Nanobody substitutions against a Cypriniformes metalloendopeptidase

Target, a metalloendopeptidase from Cypriniformes (possibly a single domain): MLWLILLFAWLYEAWGTPVDTLKATDIQYDEGYSPKSGPPHLIKTSETQLDFEGDYAVQEGDILLPTDRNAVSELWAKLDGSLSVPYEIDSVIEGRTKDILNAFNMISKKTCVRFRPHTNETDFLHFELGNGCASYVGCKGGEQPLLIGPKCKVGNICHEILHALGFHHEHSRYDRGDHITILKGNIASGKEDNFLKRNGNTFGLEYDLESILHYGNNYFSRNGKPTIQPKDSGVIIGQRTHLSDLDVQRIRKLYHCDKGQNKVQVTC

Starting binder, a 114-residue nanobody (VHH): QVQLVETGGGLVQPGGSLRLSCTASGFTLSKFRNTWYRQAPGKQRELVAVIYSATGRTNYTDSVRGRFTISRDNTKNMVYLQMNSLKPEDTAVYYCNVGPSASWGQGTQVTVSS

Computed backbone of the complex, before any changes:
């Protein structure tokens, strides 16, 4: 007891907490987007802005691509027999803390996923300022950026956290053709690959037009007309207000929320 | 184990320039945000510059903005701090760091005096 206290006090006094005087002033956001190129004629959202800007290696608008092409996405490891994702909020976006915590609550109140302030864990989410919203898919290992831009509301942050938990966009499912029509003529030039189908585990769940992970109807539109049209004309796609029942079910299935505790260590 | 080595410090006249380098062994710098800190005698260690892993975006404390430039060479696994228009108040031991790591190297002394 005494030795640990003295050691901790010694390390604390030797280094102290660095003074952080960073400000967000040189990451100013103006109307539309930050580049000084000519006026945008494209509809840009918090989830598509980074893809249009081209400053980042992203796919499907908001999915950050790893620099190591051989990297494998994993699930977040359980800590002490429970799933708790360590996180840190960069000092320049401390003003967004309430929104981040509200996004955590959207997930944690209906699933077994928990969030804990980072201490000494090797793998953790680091919430950072960006021009738009973005995340890696799954646990990539180490400090894992999640970008929050000025237009990223609570539901958009929740959407990005689901990417970090291992989920892709709903519109990329192989069975999407039974539920939506892709209007290719309205897709902005060079953005067609954002509508490719992807392999993924659907957990036997039906296609979910109400998913928080579903694109809106005008994502990547060149002309303001829909790029995605639901076949059920009474359904609005692209909501960012809540987890749907199927969103909750897929999270619970992936992370085994209804099973007894098993010690499973998955390193990222 | 993370090992960080800072180099490039020295004695320089006001208005001069120095380039600091940080190398790391045992891990890849580009997977983490990289920072430069400095500590003047009798003062707390303060953040100077940061480069973020995902975006490559940089930020600086106000006292060095426009004079200092942080950069990263991923092929050499190195981080740099180019310091121009140096002032006596820039005199400090400079440290690089990786993310929220509590591990520190020896640092490199920068002295600006006429």
């Amino acid at each position: 007891m005494l030795w640990l206290i003295l050691l901790f006090a010694w390390l604390y006094e030797a280094w102290g907490t660095p003074v952080d005087t960073l400000k967000a002033t040189d990451i100013q956001y103006d109307e539309g987007y930050s580049p000084k190129s000519g006026p945008p004629h494209l509809i840009k959202t918090s989830e598509t802005q980074l893809d249009f800007e081209g400053d980042y290696a992203v796919q499907e608008g908001d999915i950050l691509l790893p620099t190591d092409r051989n990297a494998v996405s994993e699930l977040w490891a359980k800590l002490d027999g429970s799933l708790s994702v360590p996180y840190e909020i960069d000092s320049v976006i401390e003003g967004r803390t309430k929104d981040i915590l509200n996004a955590f609550n959207m997930i944690s109140k209906k699933t077994c996923v928990r969030f804990r302030p980072h201490t000494n864990e090797t793998d953790f989410l680091h919430f950072e300022l960006g021009n738009g919203c973005a995340s890696y898919v799954g646990c990539k290992g180490g400090e894992q950026p999640l970008l929050i831009g000025p237009k990223c509301k609570v539901g958009n942050i929740c959407h990005e956290i689901l990417h970090a938990l291992g989920f892709h966009h709903e519109h990329s499912r192989y069975d999407r053709g039974d539920h939506i029509t892709i209007l290719k003529g309205n897709i902005a030039s060079g953005k067609e690959d954002n509508f490719l189908k992807r392999n993924g585990n659907t957990f036997g769940l039906e296609y979910d037009l109400e998913s928080i992970l579903h694109y809106g109807n005008n994502y990547f539109s060149r002309n303001g007309k829909p790029t995605i049209q639901p076949k059920d004309s009474g359904v609005i796609i692209g909501q960012r207000t809540h987890l749907s029942d199927l969103d909750v079910q897929r999270i619970r299935k992936l992370y085994h929320c209804d099973k007894g505790q098993n010690k499973v260590q998955v390193t990222c | 184990q993370v090992q960080l080595v800072e180099t490039g410090g020295g004695l320089v006249q006001p208005g001069g320039s120095l380039r600091l380098s940080c190398t790391a062994s045992g891990f890849t710098l580009s997977k983490f945000r990289n920072t430069w800190y400095r500590q003047a005698p009798g003062k707390q260690r303060e953040l100077v510059a940061v480069i973020y892993s995902a975006t490559g975006r940089t930020n600086y404390t106000d006292s060095v903005r426009g004079r200092f430039t942080i950069s990263r060479d991923n092929t050499k696994n190195m981080v740099y701090l180019q310091m121009n228009s140096l002032k006596p108040e820039d005199t400090a031991v400079y440290y690089c760091n990786v993310g929220p790591s509590a591990s520190w190297g020896q640092g490199t002394q920068v002295t600006v005096s006429s």

The target site includes strand residues Glu88, Phe124, His126, Glu128 and Glu143 to Pro145. Around them lie loop residues including Pro18 to Lys23, Tyr56, Asp90, Thr122, Tyr136 and Lys140 to Gly142. Numbering runs sequentially along each chain and follows no antibody scheme.

All structures and effects here come from computational predictions assessed at the interface, not from measurement. Each candidate adds one substitution to the baseline, the best design so far. The first baseline is the starting nanobody, which cannot be placed reliably on the target.

1. The first candidate is p.Phe32Leu, in CDR1. It is predicted to bind more weakly than the baseline. An aromatic ring gives way to a smaller, branched hydrophobic side chain. Neither version docks reliably, so contacts cannot explain the difference, and Phe32 stays.

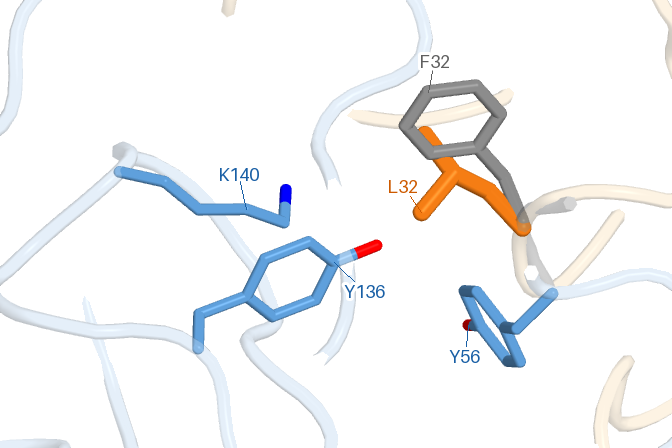
Binder p.Phe32Leu near target Tyr56, Tyr136 and Lys140, with the old binder laid onto the new pose, the old side chain gray, the new one orange and target residues blue. Only one of the repeated predictions is pictured each time, with dashes for its possible hydrogen bonds; the text goes by what most predictions agree on, which may be fewer bonds.

2. With p.Tyr52Arg, in CDR2, computed affinity declines relative to the baseline. A flexible, positively charged side chain replaces the phenol ring. The binder's placement remains uncertain, leaving the decline unexplained, and Tyr52 is kept.

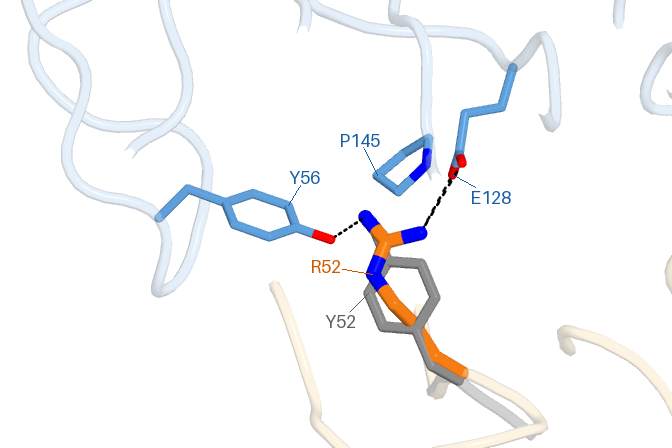
Binder p.Tyr52Arg near target Tyr56, Glu128 and Pro145, with the old binder laid onto the new pose.

3. Versus the baseline, p.Asn59Arg, also in CDR2, is predicted to be the weaker binder. It trades a short neutral amide for length and positive charge. There is no dependable complex to interpret, and Asn59 stays.

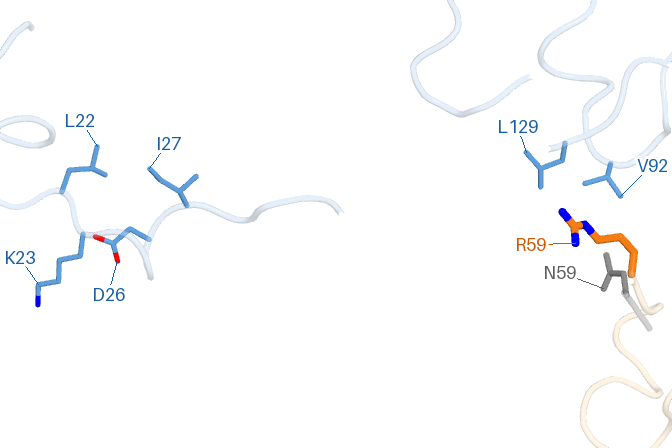
Binder p.Asn59Arg with target Leu22, Lys23, Asp26, Ile27, Val92 and Leu129.

4. The p.Tyr52Thr candidate is compared with the baseline, and its modelled binding is judged worse. Threonine retains a hydroxyl but lacks the ring and its reach. The docking is still too uncertain to show why that matters, and the substitution is dropped.

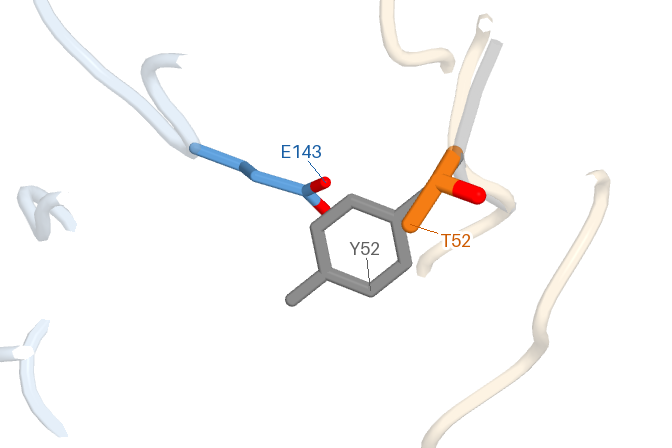
Binder p.Tyr52Thr near target Glu143, with the old binder laid onto the new pose.

5. Next is p.Tyr52Leu, which is expected to bind more weakly than the baseline. Leucine offers hydrophobic bulk without a ring or hydroxyl. No trustworthy binding mode emerges to account for the result, so the starting design remains the baseline.

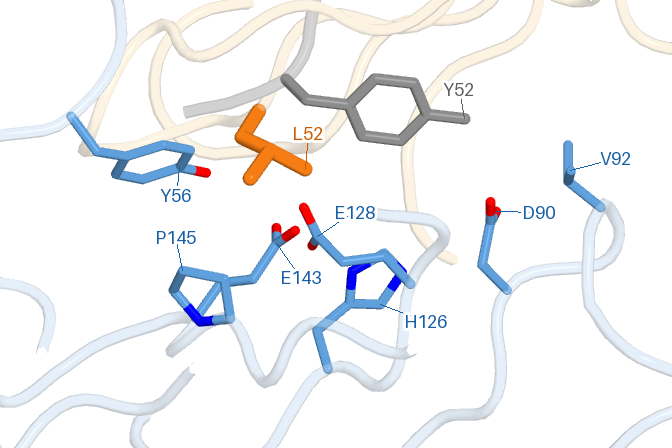
Binder p.Tyr52Leu with target Tyr56, Asp90, His126, Glu128 and Glu143.

6. With p.Phe32Tyr, computed affinity improves greatly over the baseline, and the binder now takes a defined position. Tyr32 rests against target Phe124, Gly142 and Glu143 and hydrogen-bonds to the backbone of target Thr122. The only added group is a hydroxyl, which plausibly anchors the ring through a bond that neither phenylalanine nor leucine can make with its side chain. This candidate becomes the baseline.

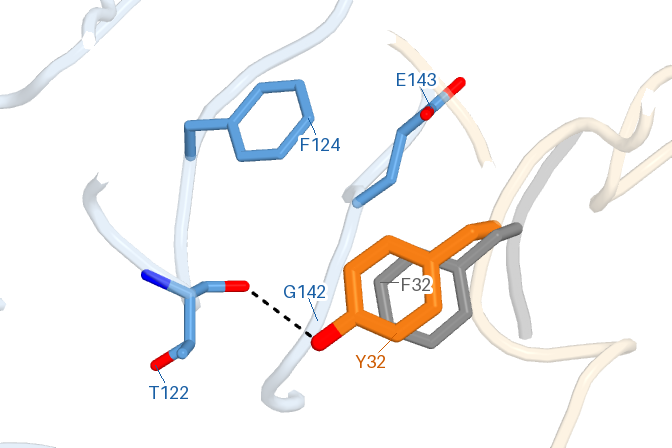
Binder p.Phe32Tyr with target Thr122, Phe124, Gly142 and Glu143.

7. Versus the new baseline, p.Ala54Tyr, in CDR2, is predicted to be a much stronger binder. Ala54 reaches only target Pro145. Tyr54 also lies against target Tyr136, Lys140, Glu143 and Gln144, and hydrogen-bonds to the backbone of Lys140 and Gly141. The ring appears to fill space that a methyl group leaves empty.

Other binder residues engage too: Lys31 bonds to the backbone of target Lys140, Arg33 forms a salt bridge with target Asp90, and Ser53 meets target Glu143. The baseline now carries both Tyr32 and Tyr54.

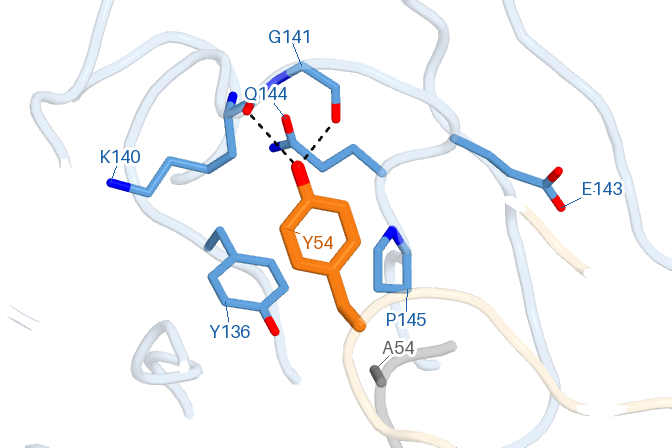
Binder p.Ala54Tyr with target Tyr136, Lys140, Gly141, Glu143, Gln144 and Pro145.

8. The p.Asn59Asp candidate is assessed, and its modelled binding is judged far worse than the baseline's. Asn59 sits against target Leu22 and hydrogen-bonds to the backbone of target Lys23, whereas Asp59 holds no lasting contact. The binder shifts, and target Asp90 loses both its salt bridge with binder Arg33 and its packing with binder Tyr52. Since arginine also fares worse here, though in the starting design, a compact neutral amide seems to suit this spot better than either charge. Asn59 stays.

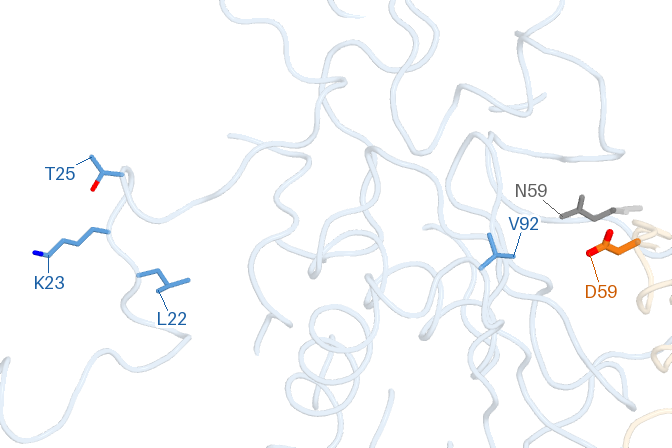
Binder p.Asn59Asp with target Leu22, Lys23, Thr25 and Val92.

9. Next is p.Tyr54Trp, which is predicted to bind more weakly than the baseline. The indole still covers target Tyr136, Lys140 and Pro145, but gives up tyrosine's packing with Glu143 and Gln144. A hydrogen bond to the Glu143 backbone replaces those to Lys140 and Gly141, and binder Lys31 loses its bond to target Lys140.

Binder Asn59 now meets target Ile27, and binder Arg65 forms a salt bridge with target Asp26, but these gains apparently do not compensate. The larger ring probably fits this patch less closely, and Tyr54 is kept.

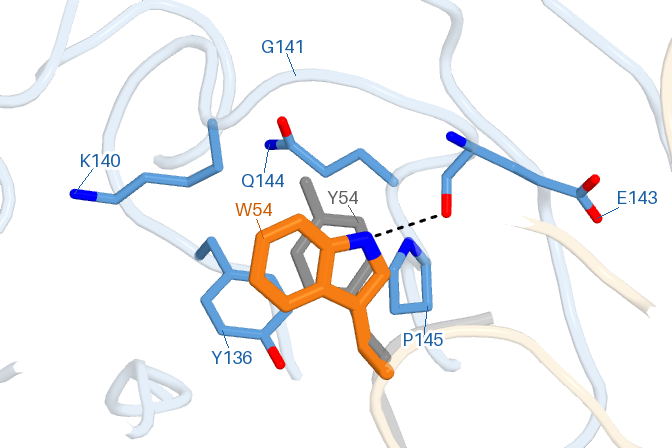
Binder p.Tyr54Trp with target Tyr136, Lys140, Gly141, Glu143, Gln144 and Pro145.

10. With p.Tyr54Asp, computed affinity falls far below the baseline. Asp54 hydrogen-bonds to target Thr67 and Tyr136 and still lies against Tyr136, but abandons the stretch from Lys140 to Pro145. The supporting contacts that binder Lys31, Arg33 and Ser53 gained with Tyr54 also disappear. New polar bonds seem a poor exchange for the ring's broad coverage, and the substitution is dropped.

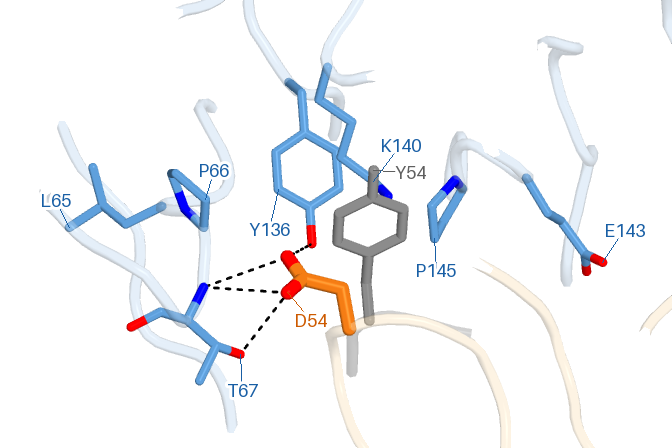
Binder p.Tyr54Asp with target Thr67, Tyr136, Lys140, Glu143 and Pro145.

11. Versus the baseline, p.Tyr32Asn is predicted to be a much weaker binder. Asn32 only grazes target Gly142 and Glu143, losing tyrosine's packing with Thr122 and Phe124 and its bond to the Thr122 backbone. Taken with phenylalanine and leucine, this suggests that the position needs both a ring and a polar tip. Tyr32 stays.

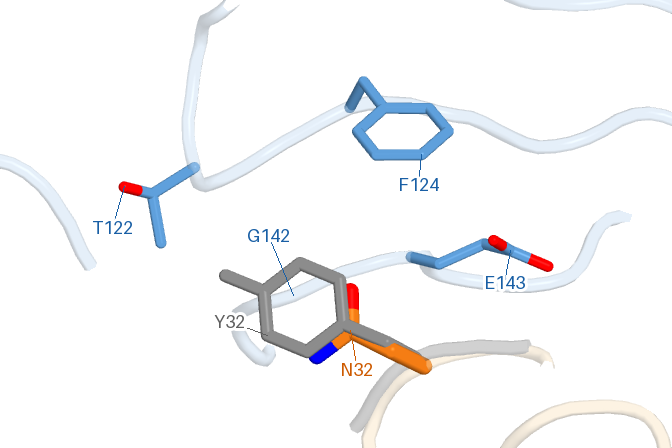
Binder p.Tyr32Asn with target Thr122, Phe124, Gly142 and Glu143.

12. The p.Tyr52Leu substitution returns, now on the baseline with Tyr32 and Tyr54, and its modelled binding is judged far worse. This time the contacts can be read. Tyr52 hydrogen-bonds to target Asp90 and lies across Asp90, His126 and Glu128, while Leu52 merely brushes target Tyr29 and Glu128. The binder moves, and its Arg33 loses the salt bridge to target Asp90.

This polar surface seems to favor a flat ring tipped with a hydrogen-bond donor, consistent with the earlier arginine and threonine results. Tyr52 is retained.

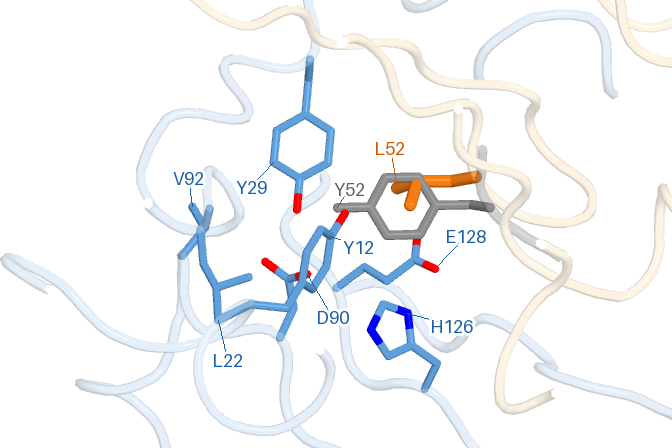
Binder p.Tyr52Leu with target Tyr29, Asp90, His126 and Glu128.

13. Next is p.Ala102Ser, in CDR3, which is expected to bind about as strongly as the baseline. Neither residue keeps a consistent contact with the target, so the added hydroxyl has no evident partner. Binder Lys31 loses its bond to the backbone of target Lys140, suggesting that this bond alone matters little. The baseline keeps Ala102.

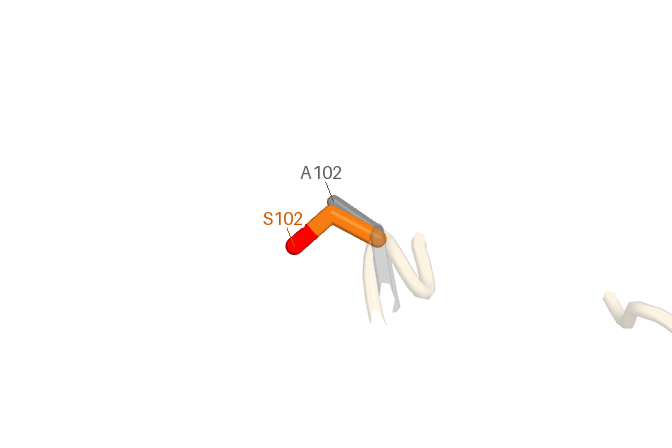
Binder p.Ala102Ser, with no target residue close enough to draw.

14. With p.Tyr54Asn, computed affinity declines sharply relative to the baseline. Asn54 keeps only a hydrogen bond to target Tyr136 in place of tyrosine's broad packing and backbone bonds. Binder Pro100 gains contact with target His118 and Phe124, but Lys31, Arg33 and Ser53 lose the same contacts as with aspartate. Because asparagine is neutral, the missing ring explains both results better than charge does. Tyr54 stays.

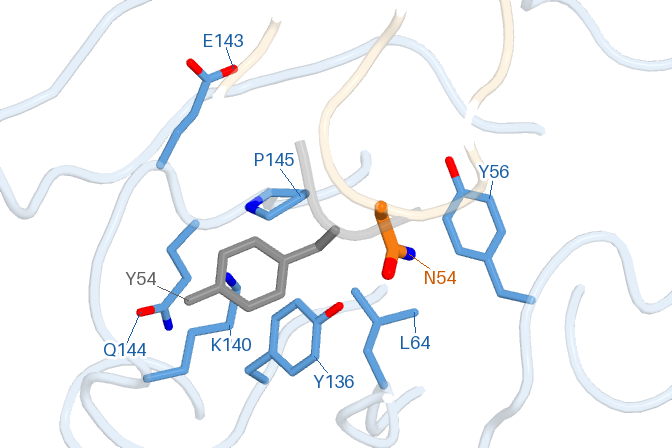
Binder p.Tyr54Asn with target Tyr56, Tyr136, Lys140, Glu143, Gln144 and Pro145.

The best design overall is candidate 7, carrying p.Phe32Tyr and p.Ala54Tyr. It is predicted to bind far better than the start, through a confidently modelled interface.

Final binder: QVQLVETGGGLVQPGGSLRLSCTASGFTLSKYRNTWYRQAPGKQRELVAVIYSYTGRTNYTDSVRGRFTISRDNTKNMVYLQMNSLKPEDTAVYYCNVGPSASWGQGTQVTVSS

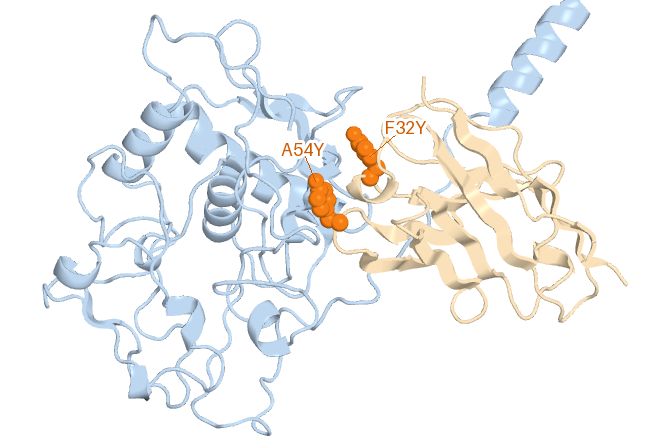
The whole final complex, with the target pale blue, the binder pale orange and the side chains that differ from the start as orange spheres.

For this target, the predictions favor tyrosine at binder positions 32, 52 and 54, each combining ring packing with hydrogen bonding. Tyr32 lies against target Phe124 and bonds to the Thr122 backbone. Tyr52 covers target His126 and Glu128 and bonds to Asp90. Tyr54 spans target Tyr136 to Pro145 and bonds to the backbone of Lys140 and Gly141. Position 59 favors neutral asparagine beside target Leu22 and Lys23.

Binder Arg33, never itself varied, supplies positive charge to target Glu88, Asp90 and Glu143, and loss of its Asp90 salt bridge accompanies most of the large predicted declines. Also untested are the framework contacts: binder Tyr37, Gln44, Arg45, Leu47, Asp62 and Trp104 hold the target loop from Pro18 to Lys23. CDR3 makes little contact, and position 102 tolerates alanine or serine.

The predictions argue against smaller or non-aromatic replacements for these tyrosines, dropping the hydroxyl at 32, enlarging 54 to tryptophan, and placing a charge at 59.